# Mutating a minibinder against a secretion system sorting domain protein

The target is a secretion system C-terminal sorting domain-containing protein from the Bacteroidota/Chlorobiota group.

Target sequence: MISSKHRNNQPEIPEKFSLKQNYPNPFNPITLIQFDIPKSGMVKLYIFDVTGRMIDVLVNEELSVGTYEYSFNAGELPSGVYFYKLESDGQKITKKMVLNK

Starting binder sequence: DSEEIFLEKIEEIKKLLKKLRKLWKKMIENNSDDIPEEFMDYQMEMRKIIRWILENIKELPDDFAKEIKKIIRKILNEFNEMLLEDQ

A model of the two together, with the target as the first chain:
Amino acid sequence: MISSKHRNNQPEIPEKFSLKQNYPNPFNPITLIQFDIPKSGMVKLYIFDVTGRMIDVLVNEELSVGTYEYSFNAGELPSGVYFYKLESDGQKITKKMVLNK
Amino acid sequence: DSEEIFLEKIEEIKKLLKKLRKLWKKMIENNSDDIPEEFMDYQMEMRKIIRWILENIKELPDDFAKEIKKIIRKILNEFNEMLLEDQ
Repeated sequence: MISSKHRNNQPEIPEKFSLKQNYPNPFNPITLIQFDIPKSGMVKLYIFDVTGRMIDVLVNEELSVGTYEYSFNAGELPSGVYFYKLESDGQKITKKMVLNK
Repeated sequence: DSEEIFLEKIEEIKKLLKKLRKLWKKMIENNSDDIPEEFMDYQMEMRKIIRWILENIKELPDDFAKEIKKIIRKILNEFNEMLLEDQ
């Protein structure tokens, strides 16, 4: 059986650098973070606590053009507000998320 | 004087918290879910000052250190409560 070929069926090429609100939010203990990379390059996705301390690095690698989804597992972290920050090509976006255990 | 320096640092933290609250209120009023970079910068500045205080307060009398730590805890509680206001 020959699988169907998706001619010009590439994922949507994002037009702009974007970071979506995590889902679910509030979350416990796992949430999904989606973002768009319109230009290939080094991508970093950080997690910070309310004091601004970096507690995790979800992404630190070269990524091609596309839309990405990463999971964050808060594990044993206490309930509260956390920030997630996406950086690429000199651009930065930060959003907050709420861990509700 | 050593104690005066710590009190000046506390006042600097209070000024930063006022700026953070103003930015937070503006963000909420504009129905924005993006955290401004200026907010993150002030938060980092506040964190650096608090860290400096906690590392250096050990050189001072215990009763003064206890009072400064109490003030810092109150400031951090206020900040945390601000972040949860529109949950």

All structures and binding effects here are computed, not measured.

## N80→I

Problem: Is binding to the target worse or better with N80→I?

Solution: Better, by prediction, so this variant becomes the parent sequence. Both side chains only graze target V50 from the binder's third helix. Isoleucine may suit that nonpolar neighbour better, though the contacts hardly explain the gain.

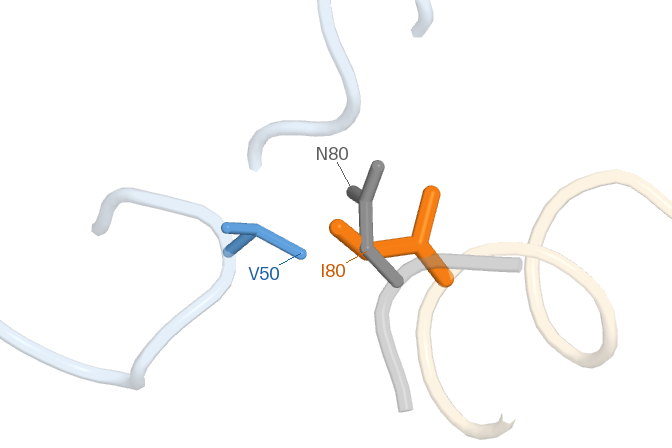
N80→I beside target V50, with the old side chain gray, the new one orange and target residues blue. These views use one predicted model apiece and draw its polar contacts as dashes; the text counts only contacts that most of the models share.

## S32→E

Problem: Is the S32→E variant worth synthesizing if my goal is tighter binding?

Solution: Probably not; predicted binding looks unchanged, and the parent sequence stays. Neither residue at this loop position keeps steady contact with the target.

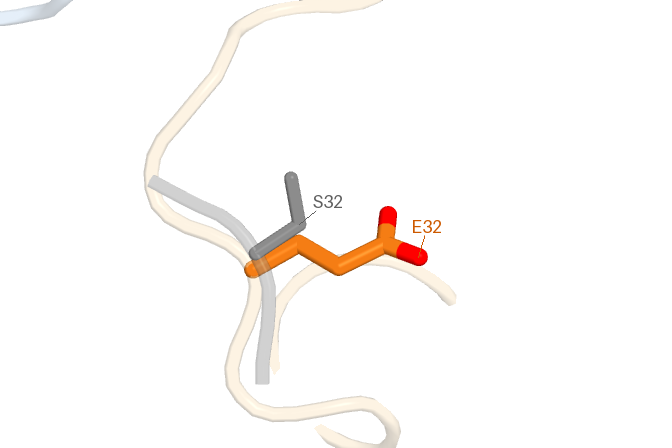
S32→E, with no target residue near enough to draw.

## D33→E, M40→F and F79→L

Problem: How is the thermodynamic favourability of binding affected by D33→E, M40→F and F79→L?

Solution: It is predicted to fall sharply, so the variant is dropped. Binder E33 gains a salt bridge to target K95, L79 settles against target V50, and F40 keeps methionine's partners, target F83 and T94. Binder Q43 loses target F83, but no single mutation can be blamed.

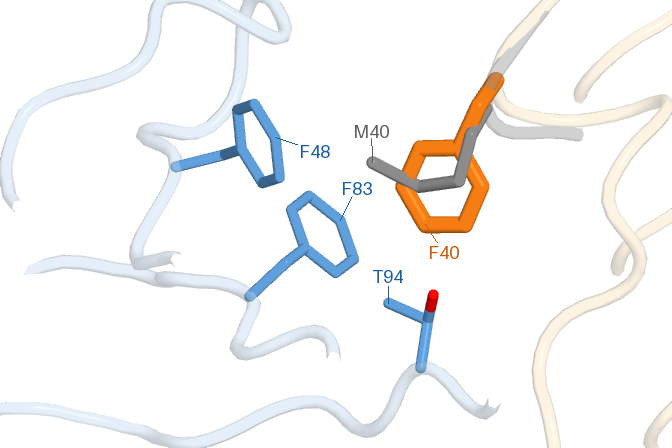
M40→F with target F48, F83 and T94.

## F39→W, R47→I and L83→Y

Problem: What's the effect of F39→W, R47→I and L83→Y on binding?

Solution: Negative, strongly so in the prediction; the parent sequence stays. The variant has no reliable bound structure. In the parent, binder F39 and L83 both lie by target F83, so larger rings may crowd that surface.

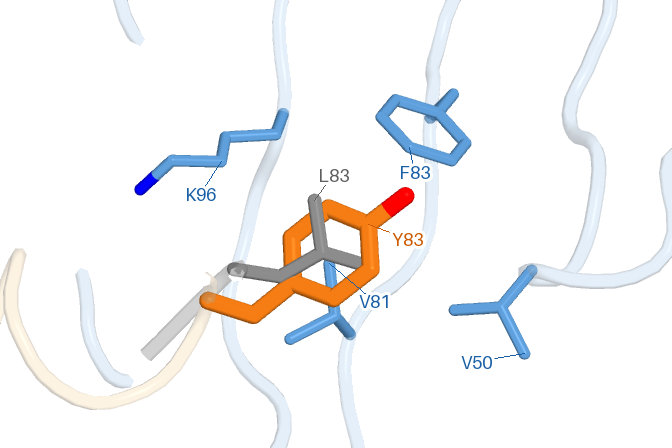
L83→Y with target V50, V81, F83 and K96.

## I35→D

Problem: Is binding worse or better with I35→D?

Solution: Far worse, as modelled, and the mutation is discarded. From its loop, binder I35 rests on target F83, T94 and K95 and makes a backbone hydrogen bond with T94. Aspartate leaves no convincing complex, probably because it puts charge where nonpolar packing is needed.

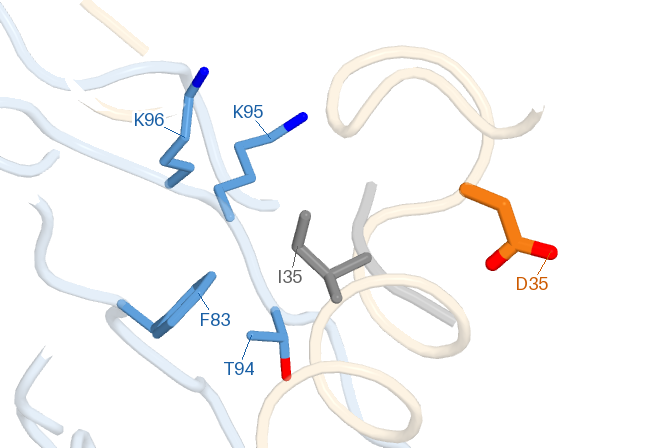
I35→D laid onto the parent's pose, with target F83, T94, K95 and K96.

## F39→V, R47→I and L83→V

Problem: Is the variant with F39→V, R47→I and L83→V worth synthesizing for tighter binding?

Solution: No, it is expected to bind worse, and it is set aside. Binder positions 39 and 83 both lose touch with target F83, I47 no longer reaches target R53, and binder Q43 loses packing too. Together, the smaller side chains may leave the interface underfilled.

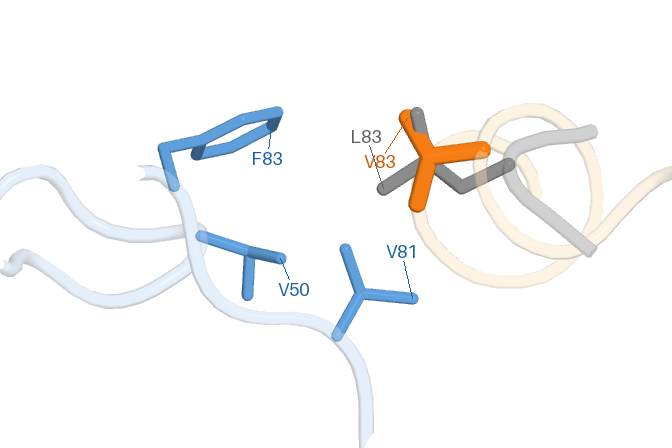
L83→V with target V50, V81 and F83.

## D34→I, I35→W and E37→W

Problem: How do D34→I, I35→W and E37→W affect the favourability of binding?

Solution: It drops steeply in the prediction, so none is kept. The binder cannot be placed with confidence. The mutations remove acids beside target K95 and K92 and put a bulky ring in I35's place; any of these could contribute.

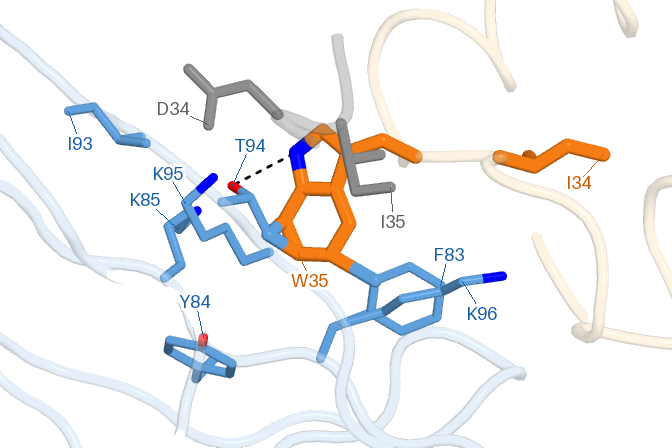
I35→W and D34→I with target F83, K85, T94, K95 and their neighbours.

## E37→D, Q43→Y and L83→E

Problem: What's the effect of E37→D, Q43→Y and L83→E on binding?

Solution: Negative, by a wide computed margin; the parent sequence stands. No dependable pose emerges. Losing binder Q43's hydrogen bond to the target V50 backbone is one possible cause, and placing charge against target V81 and F83 is another.

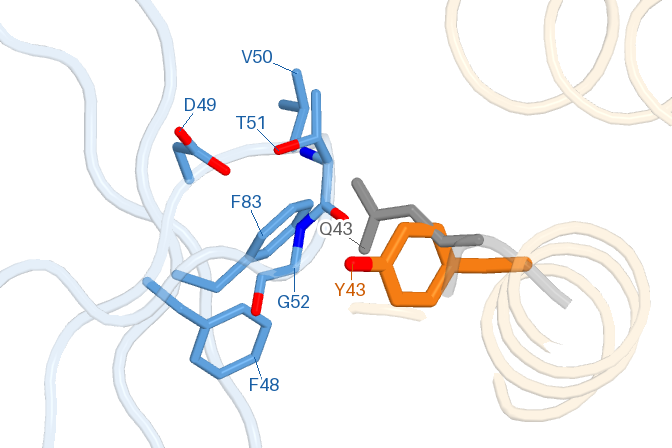
Q43→Y with target F48, D49, V50, T51, G52 and F83.

## M40→F

Problem: Is binding worse or better with M40→F alone?

Solution: Worse, by prediction, so methionine stays. Either side chain, on the binder's second helix, meets target F83 and T94. Although contacts appear elsewhere, binder Q43 loses target F83, suggesting that the rigid ring fits less well than a flexible chain.

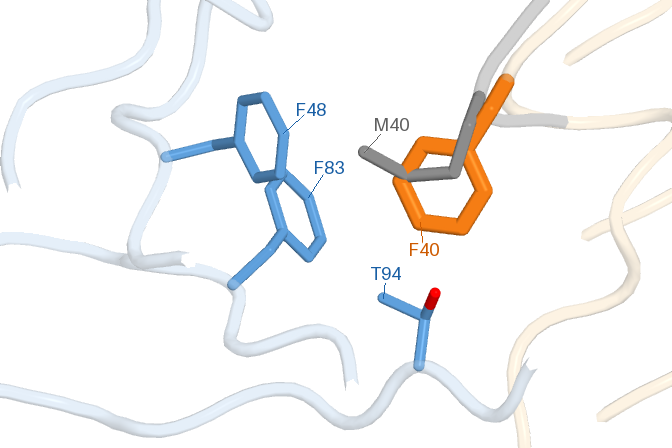
M40→F with target F48, F83 and T94.

## R47→A

Problem: Is the R47→A variant worth synthesizing for tighter binding?

Solution: Probably not; modelled binding is about the same, and arginine is retained. Alanine still touches target T51 but not R53. Relief from the neighbouring positive charge may offset the lost packing.

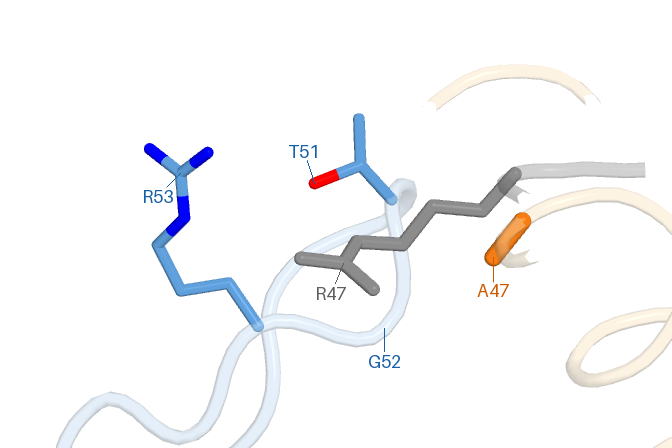
R47→A with target T51, G52 and R53.

## D34→S, L83→I and L84→E

Problem: How is the favourability of binding affected by D34→S, L83→I and L84→E?

Solution: It goes up in the prediction, making this the new parent sequence. Binder S34 gives up the salt bridge to target K95. Position 83 trades target F83 and a hydrogen bond to K96 for V50, while binder E84 hydrogen-bonds to the target V81 backbone. Binder I35 and I80 gain packing too. The credit cannot be divided among the mutations.

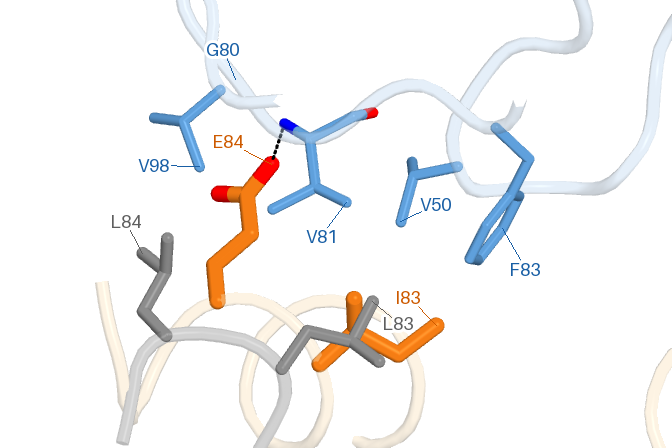
L83→I and L84→E with target V50, G80, V81, F83 and V98.

## M40→F in the new parent sequence

Problem: What's the effect of M40→F on binding now?

Solution: Negative, with a large predicted loss, so it is not adopted. The ring still meets target F83 and T94, but binder Q43 comes away from target T51 and G52. Phenylalanine again seems to disturb packing one helical turn away.

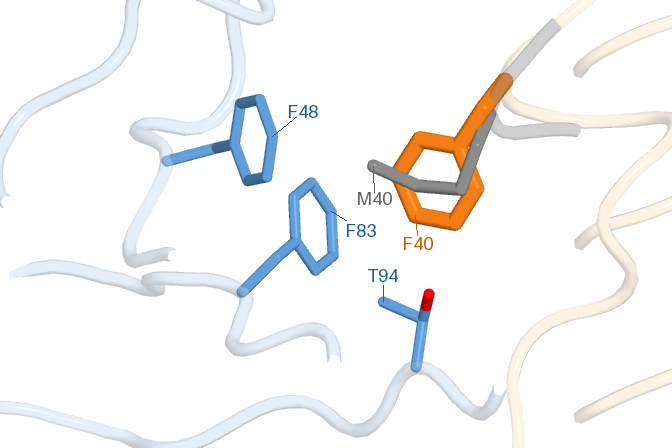
M40→F in the new parent, with target F48, F83 and T94.

## Q43→F, F79→L and E84→K

Problem: Is binding worse or better with Q43→F, F79→L and E84→K?

Solution: Far worse, as computed; the parent sequence is unchanged. Binder F43 packs more widely but cannot hydrogen-bond to the target V50 backbone. Binder K84 loses the bond to target V81, and L79 has no steady partner. Extra nonpolar contact apparently fails to cover these combined losses.

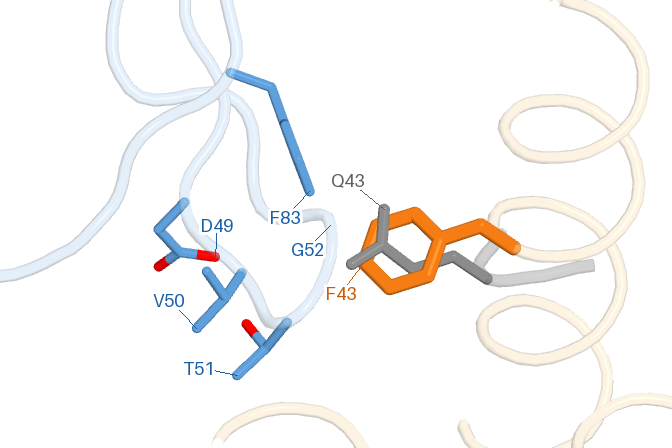
Q43→F with target D49, V50, T51, G52 and F83.

## I83→T

Problem: Is the I83→T variant worth synthesizing for tighter binding?

Solution: Yes, likely worth it: predicted binding improves, and it becomes the parent sequence. Threonine keeps target V50 but releases V81, which binder W24 now touches. Binder M27 reaches target K96 and D33 reaches target Q21, although E84 loses its hydrogen bond. The smaller side chain may let the binder settle differently.

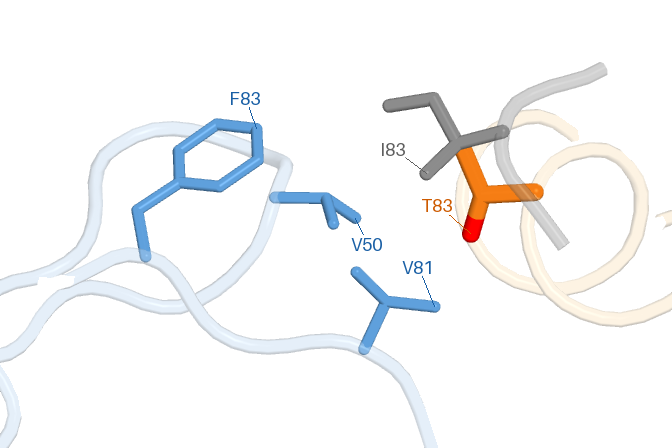
I83→T with target V50, V81 and F83.

## D33→E, M40→F and R47→A

Problem: How do D33→E, M40→F and R47→A affect the favourability of binding?

Solution: It is expected to go down greatly, and the variant is rejected. No credible complex is found. In this parent, binder D33 pairs with target K96 and R47 hydrogen-bonds to target T51, so both have something to lose. M40→F is a suspect, given its results alone.

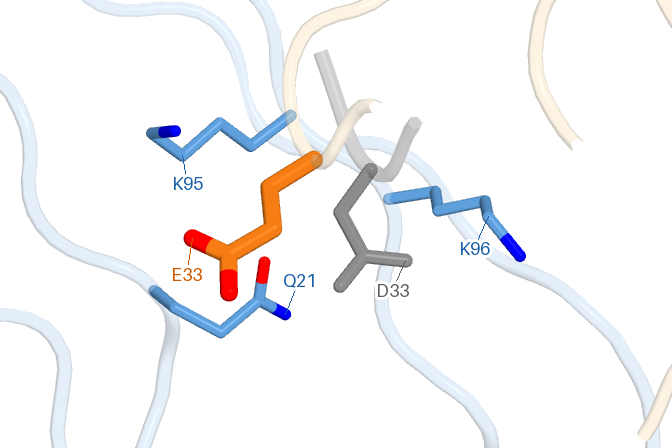
D33→E with target Q21, K95 and K96.

## D33→E

Problem: What's the effect of D33→E alone on binding?

Solution: Neutral, by prediction, so aspartate stays. Glutamate gives up target Q21 and K96 for a salt bridge to K95, seemingly an even trade. This mutation alone therefore does not explain the previous result.

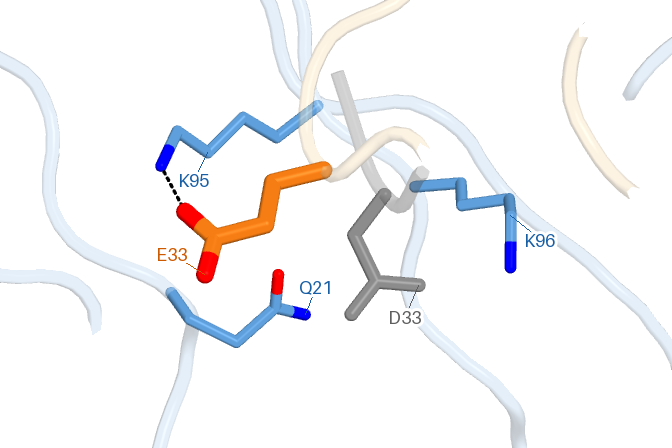
D33→E alone, with target Q21, K95 and K96.

## The final design

The best design carries D34→S, N80→I, L83→T and L84→E. It is predicted to bind far better than the start, with a confidently modelled interface.

Final sequence: DSEEIFLEKIEEIKKLLKKLRKLWKKMIENNSDSIPEEFMDYQMEMRKIIRWILENIKELPDDFAKEIKKIIRKILNEFIEMTEEDQ

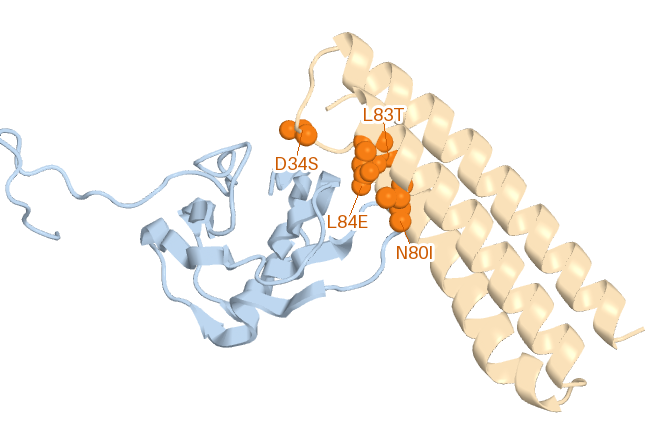
The final complex, with the target pale blue, the binder pale orange and the changed side chains as orange spheres.

## What this target wants

The predictions favour nonpolar side chains of moderate size on target F83 and T94: isoleucine at binder position 35 and flexible methionine at 40. Avoid aspartate at 35 and phenylalanine at 40.

At the target's V50–G52 loop, they favour isoleucine over asparagine at binder position 80, and threonine over isoleucine at 83. Binder Q43 hydrogen-bonds to this loop and is best kept, though aromatic replacements fare poorly only in combinations, as do tyrosine and glutamate at 83.

Binder acids at 33 and 37 pair with target lysines in the models, and either acid serves at 33. Serine at 34 and glutamate at 84 are supported only as part of a group. Binder position 32 tolerates glutamate, and 47 tolerates alanine in the one parent where it is tested alone.